# Nanobody edits against archaeal RNA polymerase subunit Rpo5

The binding site on Rpo5, a subunit of the archaeal DNA-directed RNA polymerase, poses a problem of mixed chemistry. Tyrosines and aliphatic side chains lie among charges of both signs, so a binder has to cover nonpolar surface without leaving charged groups buried and unpaired. The binder here was a 117-residue nanobody, numbered sequentially along its chain rather than by an antibody scheme.

Target sequence: MPKKSKKKKVEKGKKEKLRSHSEIDITQHYLVPKHEILSEEEKKELLEKYKVKLEDLPKILITDPAISKLNPKPGDIVRIVRMDPVAGESVYYRVVIEE

Starting nanobody: EVQLVESGGGLVQPGGSLRLSCAASGGTIRTAEIGWFRQAPGKEREFVAAIIASLRLPAYADSVKGRFTISADNSKNTAYLQMNSLKPEDTAVYYCAKERLNEWTDWGQGTLVTVSS

Co-folded model of the target and the binder:
Amino acid sequence: MPKKSKKKKVEKGKKEKLRSHSEIDITQHYLVPKHEILSEEEKKELLEKYKVKLEDLPKILITDPAISKLNPKPGDIVRIVRMDPVAGESVYYRVVIEE
Amino acid sequence: EVQLVESGGGLVQPGGSLRLSCAASGGTIRTAEIGWFRQAPGKEREFVAAIIASLRLPAYADSVKGRFTISADNSKNTAYLQMNSLKPEDTAVYYCAKERLNEWTDWGQGTLVTVSS
Repeated sequence: MPKKSKKKKVEKGKKEKLRSHSEIDITQHYLVPKHEILSEEEKKELLEKYKVKLEDLPKILITDPAISKLNPKPGDIVRIVRMDPVAGESVYYRVVIEE
Repeated sequence: EVQLVESGGGLVQPGGSLRLSCAASGGTIRTAEIGWFRQAPGKEREFVAAIIASLRLPAYADSVKGRFTISADNSKNTAYLQMNSLKPEDTAVYYCAKERLNEWTDWGQGTLVTVSS
């Protein structure tokens, strides 16, 4: 009667770095969320729609692996789209910065 | 770094409601994404909800959509998670976190939510 399932220890501490919301979805589904750079027209529309400035947006580094192949420039806005067959799509925005 | 303190957890019956708070100090939440995660005993930590505070743009895990609502009050530097229609499966320690540079780097110590008869 071996029955002691091992107690899977909770990961040590909860201060581990996790990637943002989009990265967490990757661990449950193999698909990587789509990262797209907004056109200048789309960027203007977004800032007007939400009544915000670029500095109000969360940031992503120009060197981030999720966007580096898109040739981003500082000030670009990245749209991050997670598609979930059940929940539908979730859309997020970040502004590209240099460290 | 920002310090985050969760509050509002407790014992509640199935079908009940709780509101969790995530108060931040040492930095603003207005320019950030704030998230809620939870971890039940023996399980991995899972995403619950997140909000881009400046846009008030929320996202939810499938398991809580329609029952939980995340919000942010930038003037109080606090994010909230309103949890309605609670189920035993929602029992967990709930953590808030602040995103920085596409990573969840600042975490609170957690607040326990127990949903039981």

Every structure and effect reported here was computed, not measured. Each design was compared with the parent sequence, meaning the best one found up to that point, and all edits were made on the binder.

In the starting model, CDR1 met the target's D56, while CDR2 lay against a nonpolar patch formed by the target's Y50, V52, L57, P58, Y92 and Y93. CDR3 reached the target strand running from K59 to L61, and the binder's E33 and E99 both paired with the target's R94.

## L57F

L57F was predicted to impair binding. The binder's L57, in CDR2, had rested against the target's Y93, but with phenylalanine the complex could not be modelled reliably. Although aromatic rings often pair well with tyrosine, this one may have been too large or rigid for the space. The parent sequence was kept.

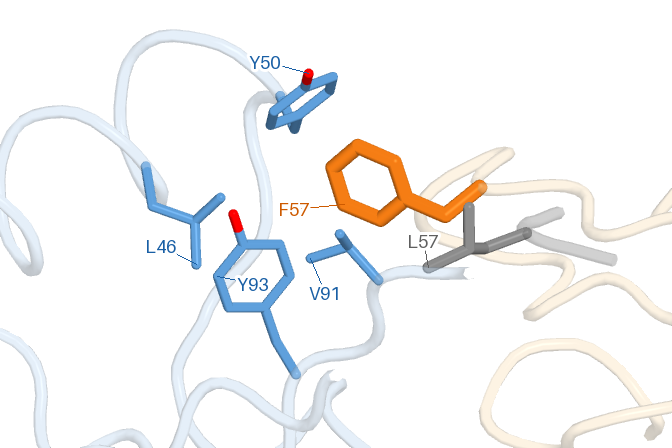
L57F beside target residues L46, Y50, V91 and Y93, with the old side chain in gray, the new one in orange and the target's residues in blue. Each close-up shows one of several predicted models, with close polar atoms joined by dashes; some don't hold up in repeat predictions, and the text doesn't count them.

## S54G

Predicted binding to the target was reduced after S54G. This CDR2 serine had touched the target's D56 and hydrogen-bonded to its backbone, whereas the glycine design had no dependable placement. Removing the side chain eliminates a hydroxyl and makes the loop more flexible, and either could explain the loss. Serine stayed.

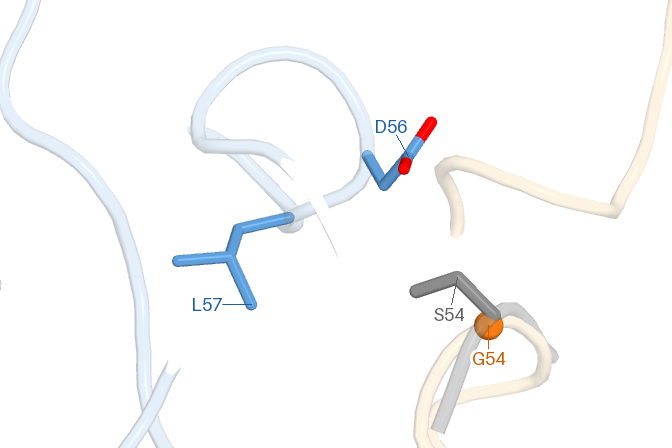
S54G shown with target residues D56 and L57.

## I52A

The computed effect of I52A on binding was detrimental. I52, also in CDR2, had bridged the target's P58 and Y92, two rings that suit a nonpolar partner. The alanine design gave no trustworthy complex, plausibly because a methyl group could not cover both. The edit was dropped.

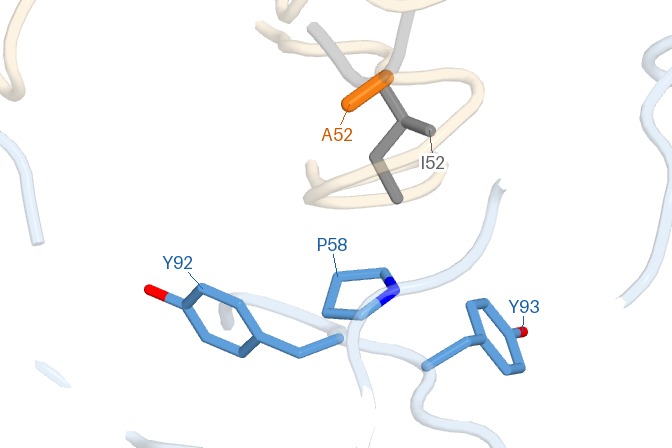
I52A shown with target residues P58, Y92 and Y93.

## E103R

E103R yielded a binder predicted to be tighter. The CDR3 glutamate had made no consistent contact, while arginine formed a salt bridge with D64 in a target loop, and the binder shifted position. Replacing a potentially repulsive charge with a complementary one was the likely benefit. This design became the parent sequence.

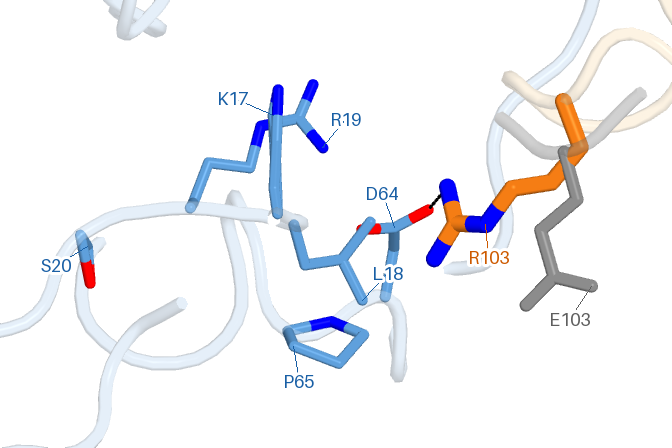
E103R shown with target residues K17, L18, R19, S20, D64 and P65.

## L55I

Against the parent sequence, L55I was equivalent in predicted binding. Isoleucine at this CDR2 position touched the same target residues as leucine: Y50, V52 and L57. Elsewhere, the binder's R30 gained packing against the target's D56, and its N102 gained a backbone hydrogen bond to the target's K59, with no net benefit. The patch appeared to accept either isomer, and leucine was retained.

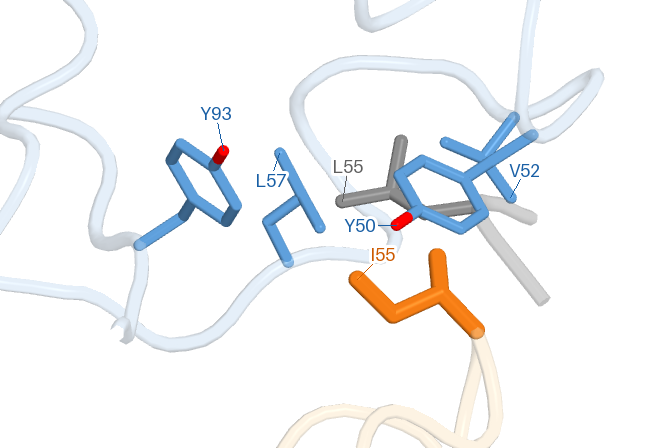
L55I shown with target residues Y50, V52, L57 and Y93.

## L101I

Under L101I, interaction with the target was predicted to be strongly disfavored. The CDR3 leucine had lain against K59 and L61 on a target strand, and its replacement left the binder without a reliable position. Isoleucine has the same volume but branches nearer the backbone, which may have crowded the loop or spoiled the fit. The swap tolerated at position 55 was rejected here.

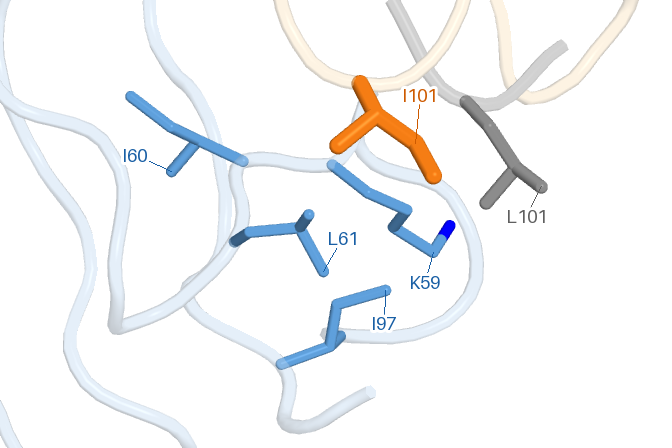
L101I shown with target residues K59, I60, L61 and I97.

## L55M

L55M was predicted to improve binding. Methionine kept leucine's contacts with the target's Y50, V52 and L57, and added L46 and Y93. Its longer, unbranched chain seemed to reach parts of the patch that both leucine and isoleucine had missed.

The binder's I52 also picked up the target's Y93, and the backbone hydrogen bond between binder N102 and target K59 appeared again. That bond had accompanied the neutral L55I too, making the wider packing the likelier explanation. L55M joined E103R in the parent sequence.

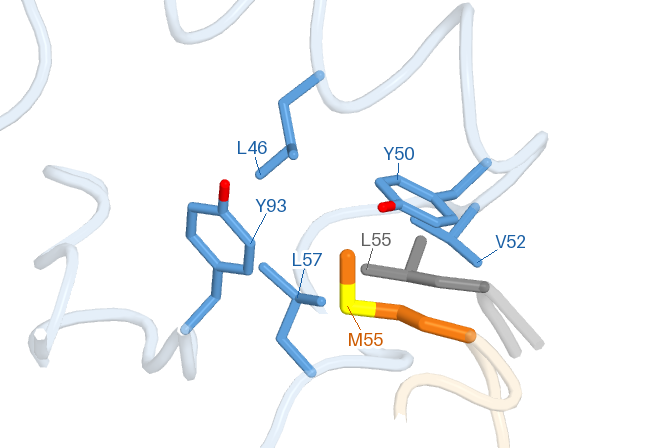
L55M shown with target residues L46, Y50, V52, L57 and Y93.

## I52L

Modelled binding fell sharply after I52L. The binder's isoleucine had by then been touching the target's P58, Y92 and Y93, but leucine produced no credible complex. Since both a smaller residue and an isomer had fared worse, the position appeared to need isoleucine's particular shape as well as its bulk. I52 was kept.

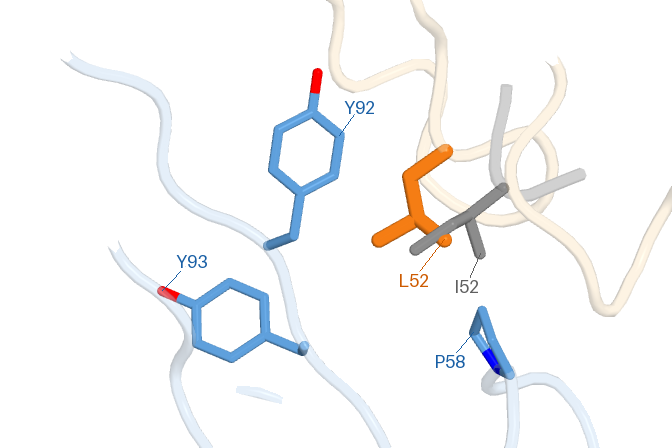
I52L shown with target residues P58, Y92 and Y93.

## E99F

The predicted effect of E99F was severely detrimental. This CDR3 glutamate had lain along the target's R94 and formed a salt bridge with it. With phenylalanine, the binder could not be placed with confidence. A ring can stack against arginine but cannot balance its charge, and the added bulk may also have hurt. The edit was discarded.

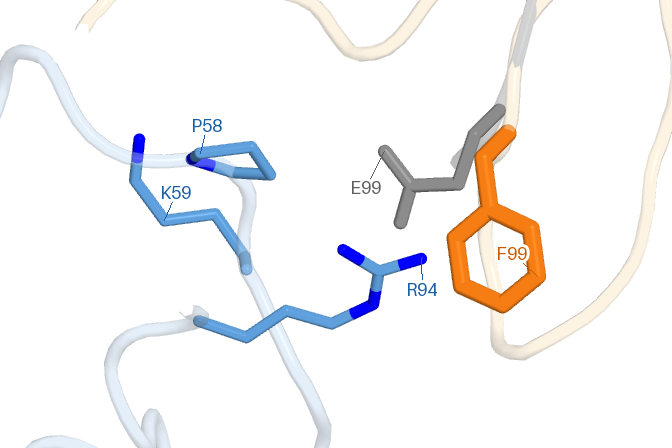
E99F, with the variant laid onto the earlier design's pose, shown with target residues P58, K59 and R94.

## R103E

R103E gave a binder expected to be much looser. Restoring the original CDR3 glutamate removed the partner for the target's D64, and no dependable complex remained. The reversal supported a preference for positive over negative charge here, now with M55 present. Arginine stayed in the parent sequence.

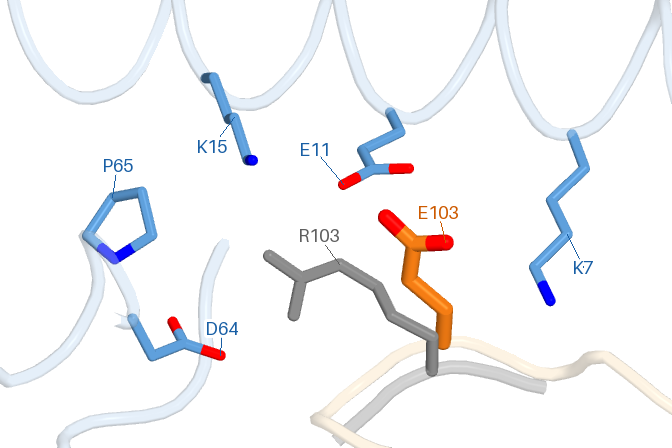
R103E, with the variant laid onto the earlier design's pose, shown with target residues K7, E11, K15, D64 and P65.

## E99D

Compared with the parent sequence, E99D was stronger in predicted binding. Aspartate preserved the salt bridge to the target's R94 but gave up glutamate's packing against it. The binder shifted, and its N102 also stopped packing on that arginine. The shorter acid may have allowed CDR3 to settle better while keeping the charge pair, though the contacts alone did not explain the gain. E99D was carried forward.

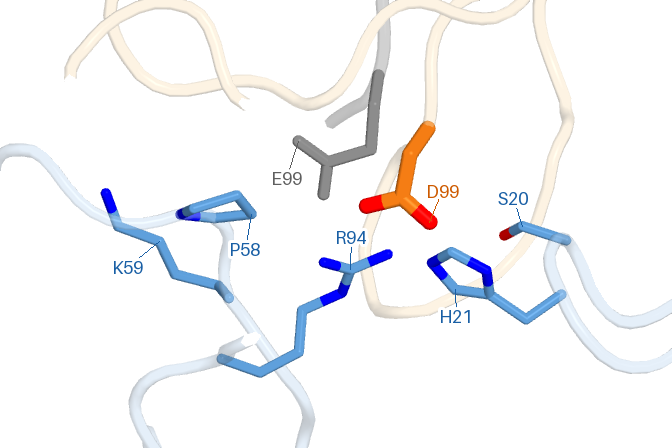
E99D shown with target residues S20, H21, P58, K59 and R94.

## D99L

With D99L, the modelled interaction was heavily disfavored. Leucine resembles aspartate in its branching but cannot form the salt bridge to the target's R94, and the design had no well-defined binding position. Because leucine is smaller than phenylalanine, missing charge now looked a better explanation than bulk alone. Aspartate was retained.

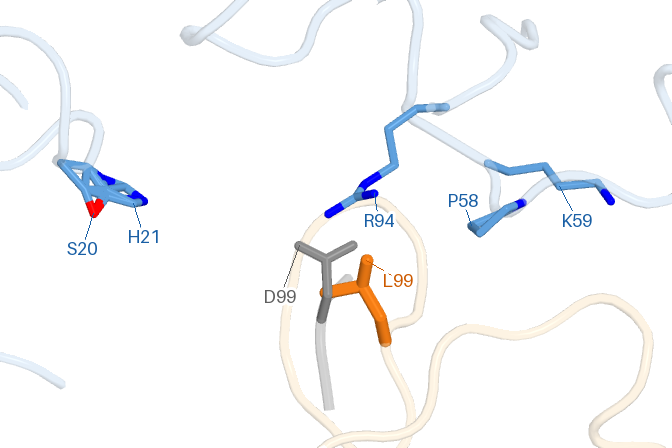
D99L shown with target residues S20, H21, P58, K59 and R94.

## D99M

D99M was expected to weaken binding by a large margin. Methionine did rest against the target's R94, but this contact replaced aspartate's salt bridge. All three nonpolar residues tried at position 99 had done far worse than an acid, suggesting that the arginine needed a countercharge more than it needed covering. The parent sequence was unchanged.

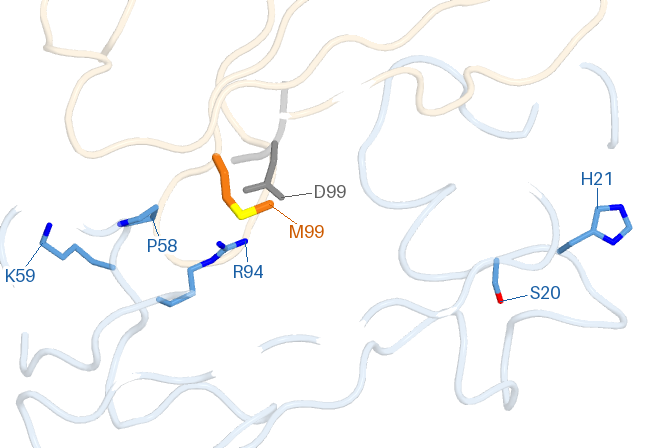
D99M shown with target residues S20, H21, P58, K59 and R94.

## A53V

Binding after A53V was predicted to be improved. Neither alanine nor valine at this CDR2 position made a persistent contact with the target, so direct contacts offered no explanation. The binder did shift, and valine may have helped shape the loop that presents I52, S54 and M55. A53V entered the parent sequence.

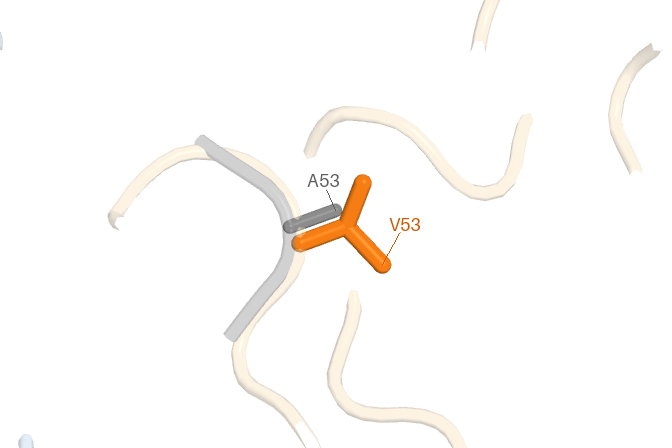
A53V, with no target residue close enough to be drawn.

## M55L

The effect of M55L on computed binding was unfavorable. In the parent sequence, methionine had touched the target's L46, Y50, L57 and Y93. Leucine kept Y50 and L57 and regained V52, but lost L46 and Y93 as the binder moved. This mirrored L55M and again pointed to the value of methionine's reach. M55 remained.

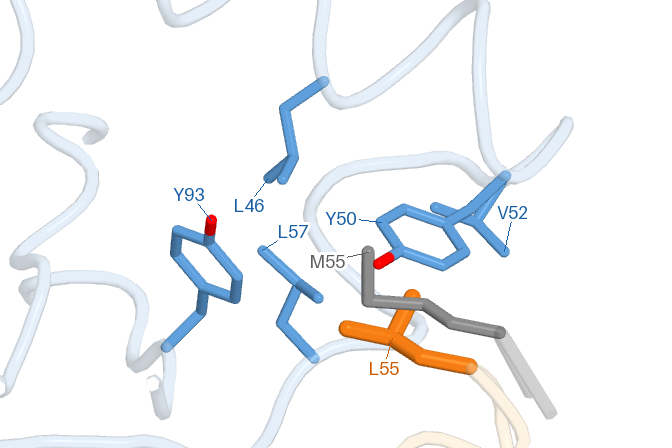
M55L shown with target residues L46, Y50, V52, L57 and Y93.

## T31P

T31P produced a binder modelled as looser. Proline in CDR1 still touched the target's D56, as threonine had, but the binder shifted and its N102 lost a hydrogen bond to the target's H35. Proline lacks both a hydroxyl and a backbone NH, and its ring constrains the loop, so several causes were possible. The edit was not adopted.

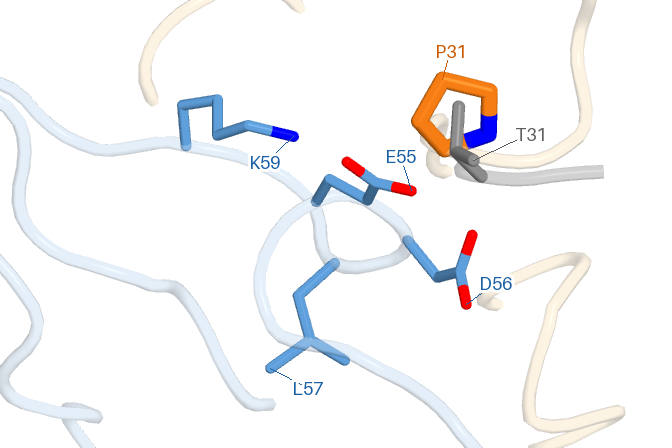
T31P shown with target residues E55, D56, L57 and K59.

## T31V

Relative to the parent sequence, T31V was far weaker in predicted binding. The binder moved, and valine lost threonine's contact with the target's D56, only grazing E89 instead. Valine nearly matches threonine in shape, with a methyl in place of the hydroxyl. Together with T31P, this suggested that polarity mattered beside the acidic D56, although no hydrogen bond from T31 to it was seen. Threonine stayed.

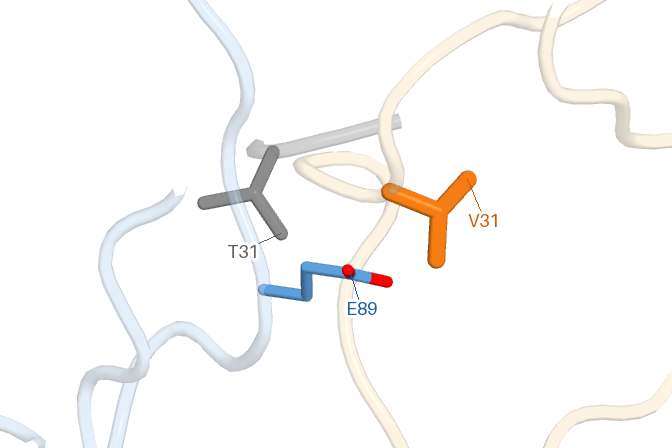
T31V, with the old binder laid onto the new pose, shown with target residue E89.

## A53V+L55M+E99D+E103R

The best design overall carried A53V+L55M+E99D+E103R. It was predicted to bind far better than the starting nanobody, although its interface was modelled with only moderate confidence.

Final nanobody: EVQLVESGGGLVQPGGSLRLSCAASGGTIRTAEIGWFRQAPGKEREFVAAIIVSMRLPAYADSVKGRFTISADNSKNTAYLQMNSLKPEDTAVYYCAKDRLNRWTDWGQGTLVTVSS

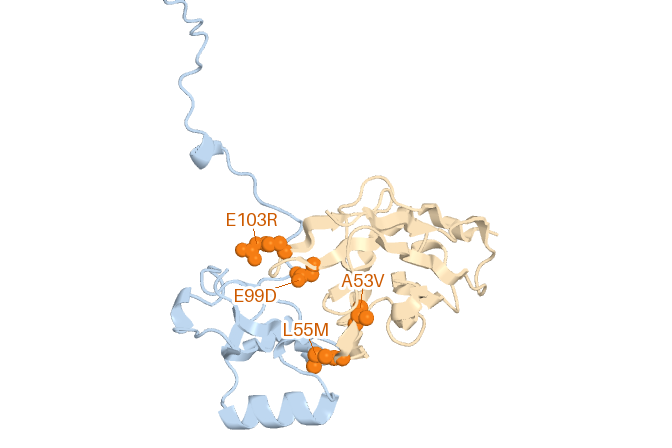
The whole final complex, with the target in pale blue, the binder in pale orange and the side chains that differ from the start as orange spheres.

## What the predictions favor on Rpo5

In CDR3, the predictions favored two opposite charges. Binder position 99 needed an acid facing the target's R94, with aspartate preferred to glutamate, and position 103 did better with arginine facing the target's D64. In the final model, D99 also hydrogen-bonded to the target's H29. Between these charges, leucine at 101 suited the target's K59 and L61.

In CDR2, the predictions favored nonpolar side chains of specific shapes. Isoleucine at 52 covered the target's P58, Y92 and Y93, methionine at 55 reached L46 and Y93, and leucine at 57 lay against Y50 and Y93. Valine was preferred to alanine at 53, apparently for an indirect reason. Near the target's D56, small hydroxyl-bearing residues were favored: the binder's T31 and S54.

Other contacts were present but never tested by an edit. These included salt bridges from binder R30 to target D56 and from binder E33 to target R94. The binder's N102 hydrogen-bonded to the target's H35, K59 and R94, while its W104 lay against the target's T27 and H29.

The predictions argued against nonpolar residues at binder position 99, glutamate at 103, phenylalanine at 57, trimming the side chains at 52 or 54, and proline or valine at 31. Even exchanging leucine and isoleucine was costly at 52 and 101, so nonpolar contacts on this target should be matched by shape as well as size.